Biochemist: A phenylalanine sits on a helix of our target, with acidic residues close by, so this site offers both oily and charged surfaces. The protein is an AraC-type DNA-binding protein from Bacteroidota.

The target sequence: MAIPQKIITRKDEITAKFFDLLERHFEEILSGKCDKMYKIKDFAALLFIHPTHFSNTIKLTTGYSPCHFAEERTMVEARKMLSETPLSIAEISYKLTFNEPTNFTKFFKSFEGVTPKQFRKKL

The starting design, an 88-residue minibinder: SYRRRVADVAVRMYIIAKWYSKGAPPRLRRYYERVFRAFERLVAAIENEDLKDDSEVRRAFREFRRAFKRALKPVRGAETFMRVFSRV

Backbone model:
Amino acid sequence: MAIPQKIITRKDEITAKFFDLLERHFEEILSGKCDKMYKIKDFAALLFIHPTHFSNTIKLTTGYSPCHFAEERTMVEARKMLSETPLSIAEISYKLTFNEPTNFTKFFKSFEGVTPKQFRKKL
Amino acid sequence: SYRRRVADVAVRMYIIAKWYSKGAPPRLRRYYERVFRAFERLVAAIENEDLKDDSEVRRAFREFRRAFKRALKPVRGAETFMRVFSRV
Repeated sequence: MAIPQKIITRKDEITAKFFDLLERHFEEILSGKCDKMYKIKDFAALLFIHPTHFSNTIKLTTGYSPCHFAEERTMVEARKMLSETPLSIAEISYKLTFNEPTNFTKFFKSFEGVTPKQFRKKL
Repeated sequence: SYRRRVADVAVRMYIIAKWYSKGAPPRLRRYYERVFRAFERLVAAIENEDLKDDSEVRRAFREFRRAFKRALKPVRGAETFMRVFSRV
């Protein structure tokens, strides 16, 4: 269902467009078309607004920074790959745009409480 | 007005729910479908010029909030959304 134009505000439009951009960006990352995660400035540029205005808008409308949502989606995709594919931890880390597998492991553990290897063992 | 305040909050909740529905496991799909149907009913109530008071909008919004809470229960940090959207 589309949101009626009559009730949507400018800050809600920015927020909806951010999530659309983020979804497309993850599609490109997962398909291998993109090897780097967008930063705040990249999203802001695509929305034709200043990075500070972008960040403040998302924080105002959602209670979280834009980074929060990207990190959560990264965890969703990481869990999927760990449970549904035979990809190595290193392969998963690079697919999710981490420079090194150790950075992915630290990130995953900070959110999940266990390492990717431990998570996969429990499946 | 109450309707405008509800519309502002509900649109944000809908946008967030739609985002999380894309990453949700299949077993949660029906919970997100309930959110979307409740949003449709809420919008219909907000736009209904024949309503004499806000009681139907208030009821529809309560149902929408309940559906949203149920669907997002597994989401880390969902309590922040409940806090941000509890005021109308």

How should I read the comparisons?

Structural biologist: Every structure and outcome here reflects a computed picture of the interface, and none is a laboratory measurement. Each round makes a replacement in the template, meaning the best design so far, and is judged against it.

Biochemist: What happens with E40→R, in the binder's helix 2?

Structural biologist: Predicted binding is essentially unchanged. The glutamate rests against target M1, whereas the arginine finds no lasting partner, and binder V43 loses touch with M1 too. Those contacts seem dispensable. The starting design remains the template.

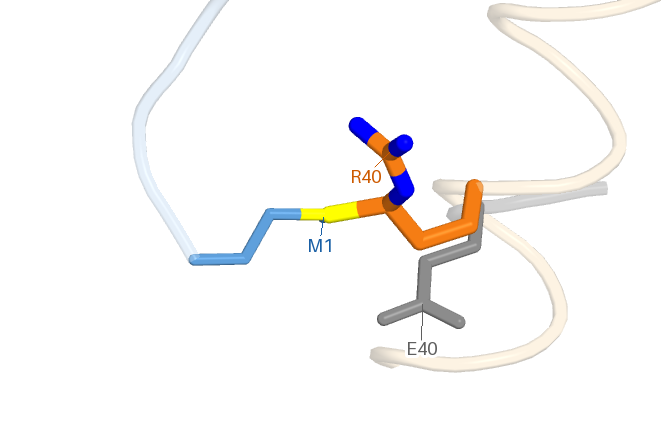
E40→R beside target M1, with the old side chain in gray, the new one in orange and target residues in blue. Only one of the repeated predictions is pictured each time, with dashes for its possible hydrogen bonds; a bond that most other predictions lack is treated as absent in the text.

Biochemist: And V11→E, in helix 1?

Structural biologist: Predicted affinity falls. The valine nestles against target I3, I7 and D12. Glutamate loses I7 and brings its negative charge close to that of D12. Binder Y14 and I15 also lose target I3, and I15 loses D12. Repulsion probably unsettles this largely hydrophobic cluster, and the template keeps valine.

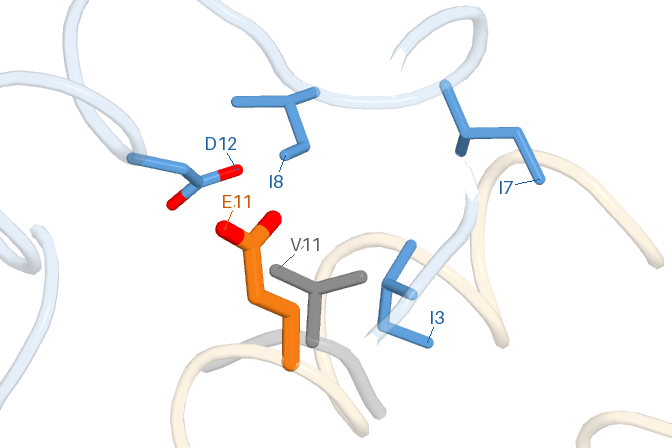
V11→E among target I3, I7, I8 and D12.

Biochemist: What about R76→H, in a binder loop?

Structural biologist: It is predicted to bind about as well. The arginine lies against target F111 and hydrogen-bonds to its backbone, while histidine only grazes target E72. The F111 contact apparently contributes little, and the template stays as it is.

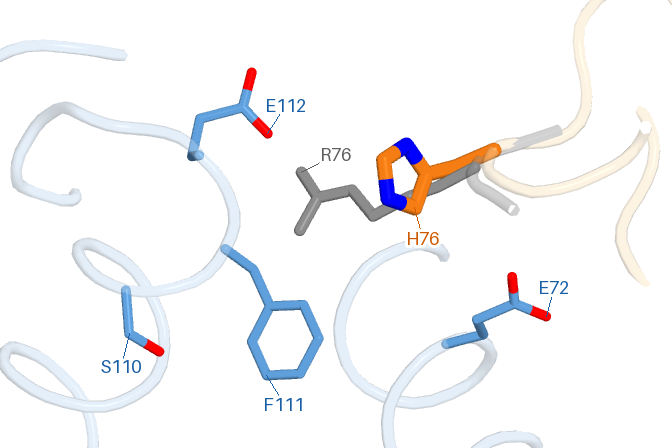
R76→H with target E72, S110, F111 and E112.

Biochemist: And R76→L at the same position?

Structural biologist: Predicted affinity holds level, so arginine stays. Leucine gives up F111 and makes no stable contact of its own. Elsewhere, binder R4 gains a hydrogen bond to the backbone of target I7 and binder V11 meets target I8, while binder A7, G77 and F81 lose contacts. These shifts may offset one another.

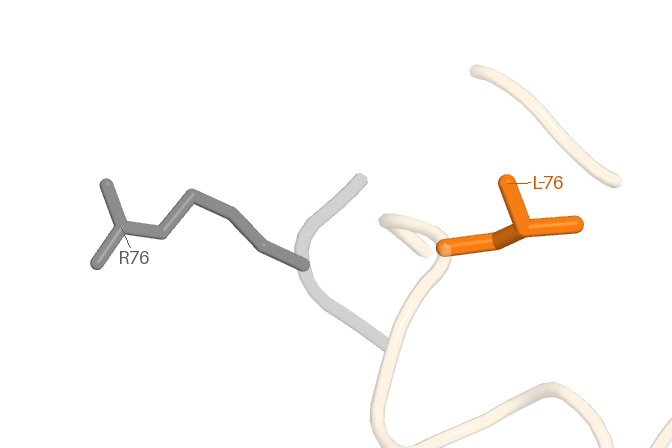
R76→L, with the old binder overlaid on the new pose and no target residue near enough to draw.

Biochemist: Back in helix 1, how does R12→W fare?

Structural biologist: It brings a large predicted loss. The arginine forms a salt bridge with target D12 and leans on target T61. Tryptophan still reaches T61 and hydrogen-bonds to D12, but has no charge to pair with it. New contacts between binder R4 and target I7 do not rescue the design.

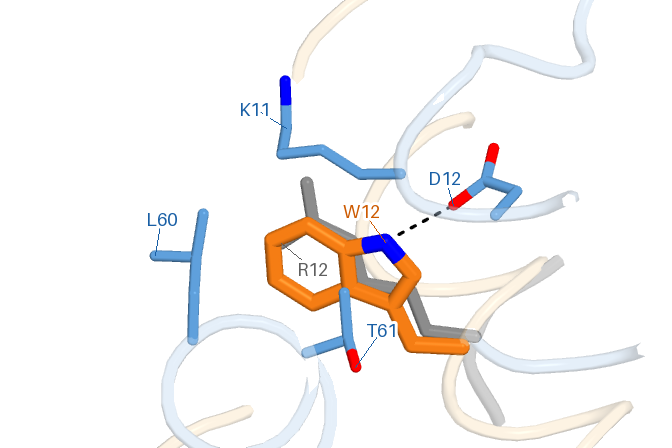
R12→W with target K11, D12, L60 and T61.

Biochemist: What does R12→Y do?

Structural biologist: Predicted affinity falls sharply here too. Tyrosine touches target D12 and T61 and hydrogen-bonds to D12. Both aromatic replacements remove a positive charge from the vicinity of target K11, yet both fare badly. I infer that a neutral hydrogen bond cannot replace the salt bridge, though ring bulk may also matter. The template keeps arginine.

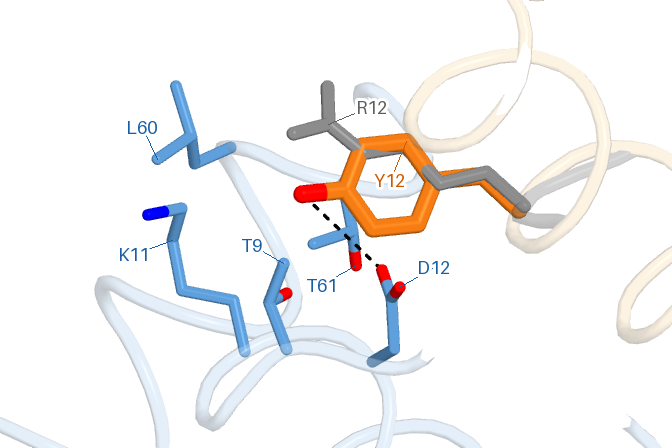
R12→Y with target T9, K11, D12, L60 and T61.

Biochemist: Further along that helix, what about Y20→R?

Structural biologist: It is predicted to bind worse and is set aside. The tyrosine lies against target F69 and E72 and hydrogen-bonds to E72. Arginine makes a salt bridge with E72 but gives up F69. Binder A7 also parts from target I7, and binder F81 from target T62.

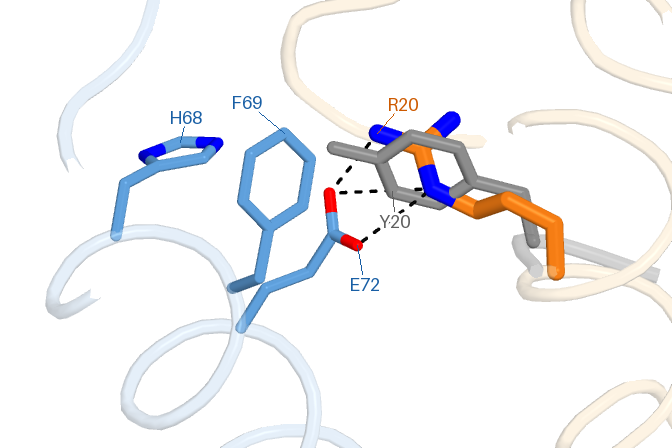
Y20→R near target H68, F69 and E72.

Biochemist: And Y20→K?

Structural biologist: Predicted binding is about the same, so tyrosine stays. Lysine also bridges to target E72 and gives up F69, so that trade alone cannot explain the arginine result. Here, however, binder W19 picks up F69, binder R4 engages target I7, and the other contacts survive. Lysine may simply be easier for the surrounding interface to accommodate.

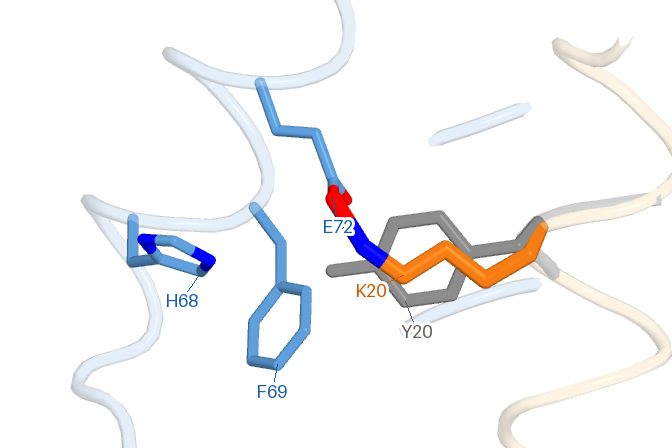
Y20→K near target H68, F69 and E72.

Biochemist: How does K22→N compare?

Structural biologist: There is no appreciable predicted gain or loss. Lysine and asparagine both sit against target E23 from helix 1. The lysine makes no salt bridge in this template, which may be why its charge is not missed. The replacement is not carried forward.

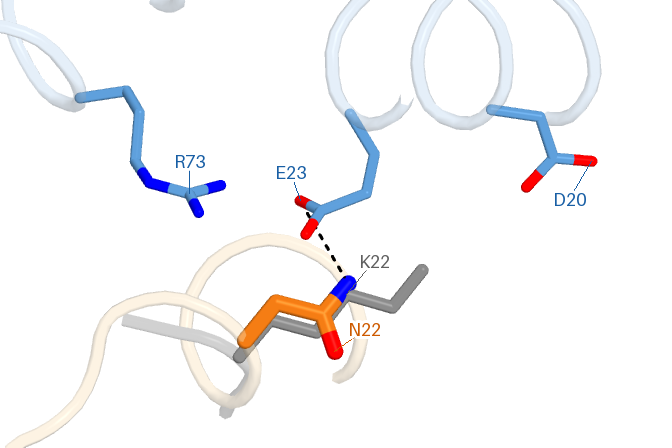
K22→N with target D20, E23 and R73.

Biochemist: What happens with W19→D, also in helix 1?

Structural biologist: Predicted binding is greatly reduced. The binder's tryptophan spreads across target F19, the phenylalanine you mention, along with L22, E23 and R73. With aspartate, the binder cannot be placed reliably, so there are no new contacts to interpret. A small, charged group is presumably a poor substitute for a broad ring over hydrophobic surface, especially beside acidic E23. Tryptophan stays.

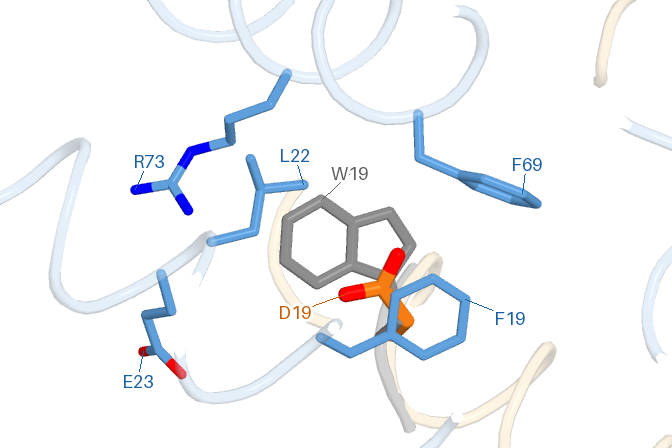
W19→D with target F19, L22, E23, F69 and R73.

Biochemist: Returning to helix 2, what about E40→Q?

Structural biologist: Predicted affinity is much the same, and the template stands. Glutamine touches target M1 as glutamate does, suggesting that this contact has no need of a negative charge.

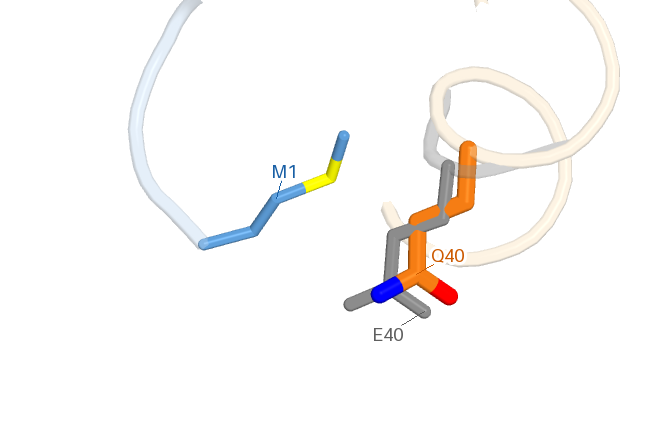
E40→Q beside target M1.

Biochemist: And E40→M?

Structural biologist: Again, predicted binding is unchanged. Methionine keeps the contact with target M1, although binder V43 loses its own. Acidic, basic, neutral polar and hydrophobic side chains all fare alike here, so the position looks permissive. Glutamate remains.

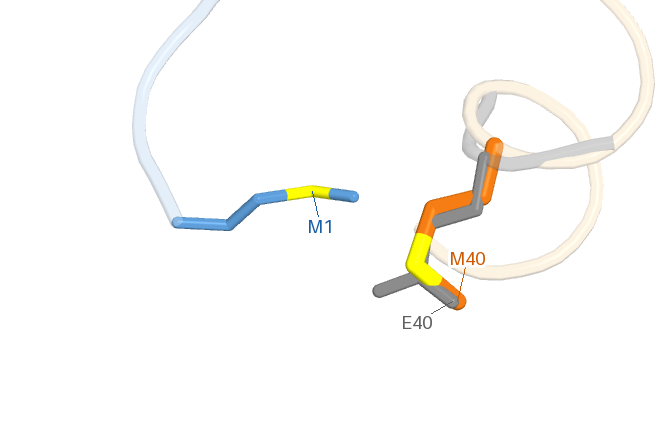
E40→M beside target M1.

Biochemist: What does V84→H do in helix 4?

Structural biologist: It is predicted to boost binding and joins the template. Valine only brushes target G63. Histidine settles against T62 and G63 and hydrogen-bonds to the backbone of target L60. Its longer reach and polar ring plausibly suit the end of a target helix, where backbone carbonyls are often free. Binder R4 also gains contacts with target I7, but those appear in variants with no predicted gain as well.

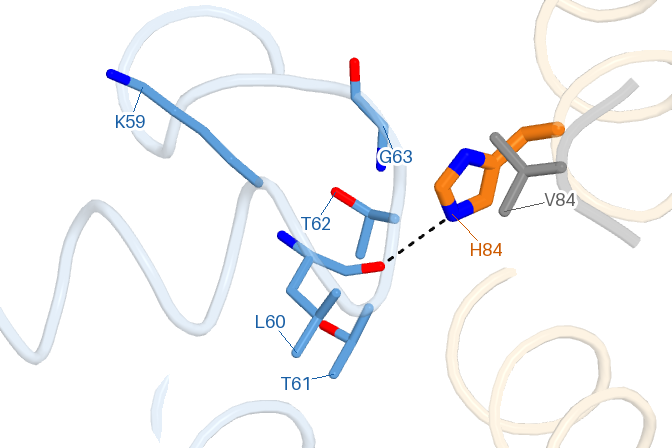
V84→H with target K59, L60, T61, T62 and G63.

Biochemist: On that template, how does I15→Q fare?

Structural biologist: Predicted affinity falls, so isoleucine stays. From helix 1 it fits among target I3, D12, T15, A16 and F19. Glutamine retains T15, A16 and F19 and hydrogen-bonds to the D12 backbone, but loses I3. Binder D8 also ends up near the like charge of target D12. The hydrogen bond probably fails to repay the cost of putting an amide in mostly nonpolar surroundings.

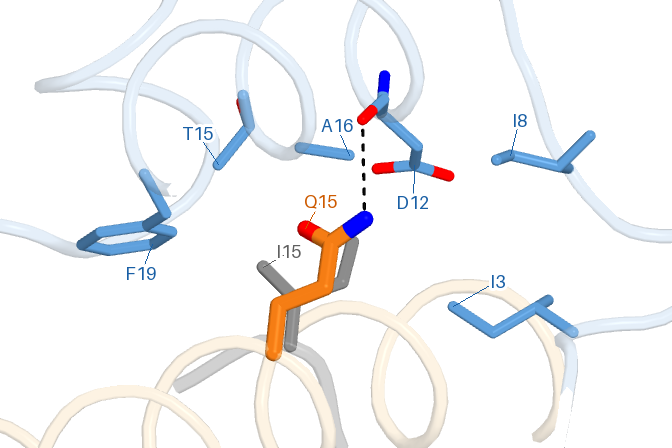
I15→Q among target I3, I8, D12, T15, A16 and F19.

Biochemist: What about G77→S, in helix 4?

Structural biologist: Predicted binding is improved, and the serine is carried forward. In the template, glycine makes only glancing contact with target Y64. Serine rests against that ring and hydrogen-bonds to target H68 and E72. A small hydroxyl-bearing side chain seems well matched to polar partners that glycine cannot reach.

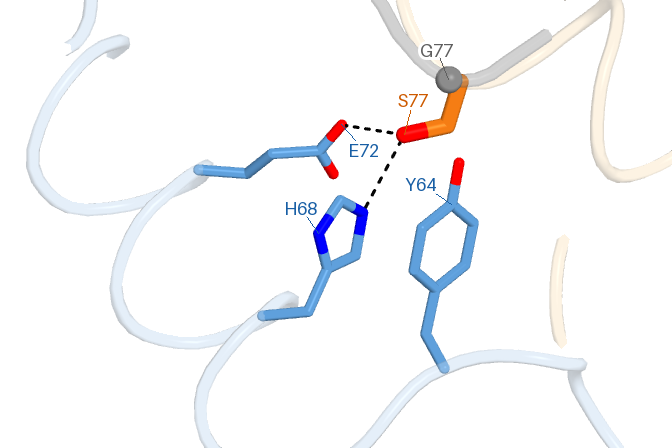
G77→S with target Y64, H68 and E72.

Biochemist: And A7→E, early in helix 1?

Structural biologist: That is predicted to diminish binding. Alanine and glutamate both touch target I7, but with glutamate, binder R4 loses its hold on I7, including the backbone hydrogen bond, and binder V43 loses target M1. A larger, charged group may disturb the fit of the target's hydrophobic N-terminal stretch. The template keeps alanine.

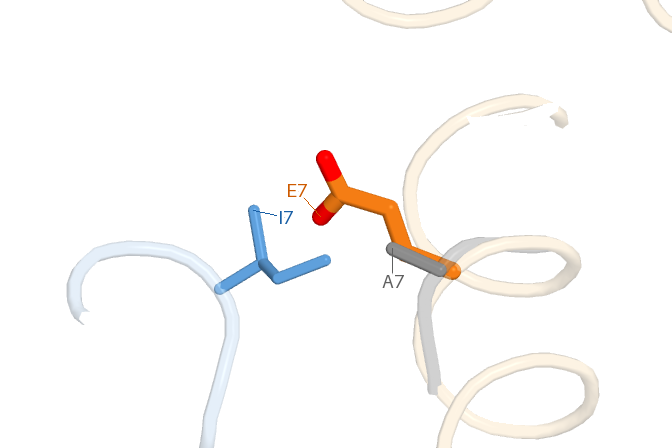
A7→E beside target I7.

Biochemist: What comes of G23→I, toward the other end of that helix?

Structural biologist: Predicted affinity rises, making this the new template. Glycine scarcely reaches target R73 and V76, whereas isoleucine sits against both. Binder W19 gains a hydrogen bond to target E23, binder K22 trades E23 for a salt bridge with target D20, and binder R76 settles on target F111. Binder Y20 loses target F69, and binder R4 its packing against target I7. The added hydrophobic contact is a likely cause, though the neighbouring adjustments may contribute.

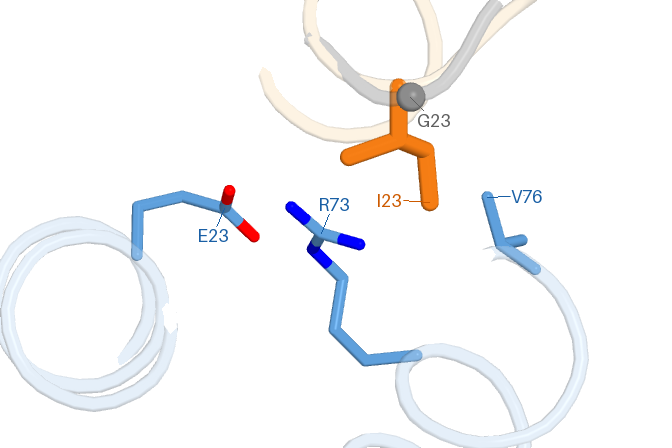
G23→I with target E23, R73 and V76.

Biochemist: How about E47→G, in helix 2?

Structural biologist: It is predicted to bind about equally well, so the template is retained. Glutamate only skims target P4, and glycine has no persistent contact. There is apparently little to lose at this edge.

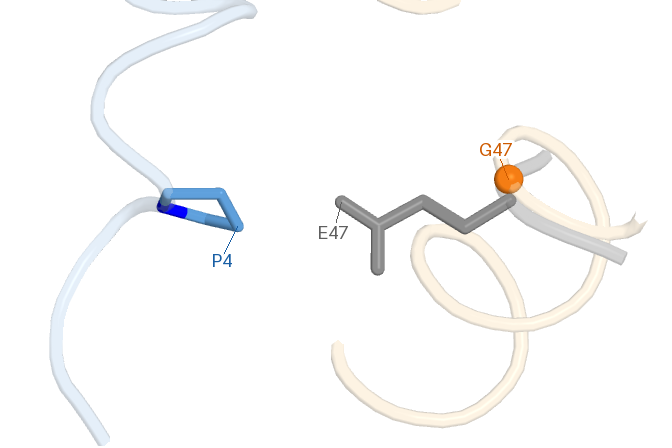
E47→G beside target P4.

Biochemist: Which design comes out best overall?

Structural biologist: The one carrying G23→I/G77→S/V84→H. It shows a large predicted gain over the start, and its interface is modelled with confidence.

Its sequence: SYRRRVADVAVRMYIIAKWYSKIAPPRLRRYYERVFRAFERLVAAIENEDLKDDSEVRRAFREFRRAFKRALKPVRSAETFMRHFSRV

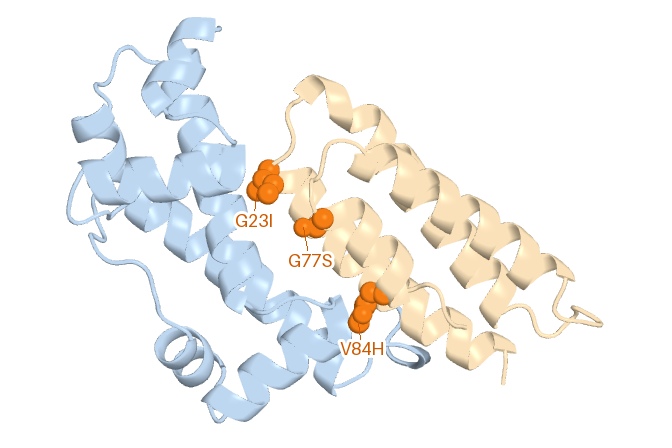
The whole final complex, with the target in pale blue, the binder in pale orange and the side chains of G23→I/G77→S/V84→H as orange spheres.

Biochemist: So what does this target want from a binder?

Structural biologist: The predictions favor a hydrophobic face on helix 1. Binder A7, V11 and I15 cover the target's N-terminal region, the broad ring of binder W19 lies over target F19 and L22, and binder I23 extends the surface to target R73 and V76. Alongside that face, they favor a positive charge at binder position 12, with arginine pairing with target D12.

On helix 4, they favor polar side chains that both fit closely and hydrogen-bond: serine at 77 for target H68 and E72, and histidine at 84 for the backbone of target L60. Binder position 20 accepts tyrosine or lysine opposite target E72, while binder positions 22, 40, 47 and 76 tolerate the replacements tried, at least in the templates used.

The predictions argue against acidic side chains at binder positions 7 and 11, glutamine at 15 and arginine at 20. Above all, they disfavor trading the binder's R12 for an aromatic ring or its W19 for aspartate.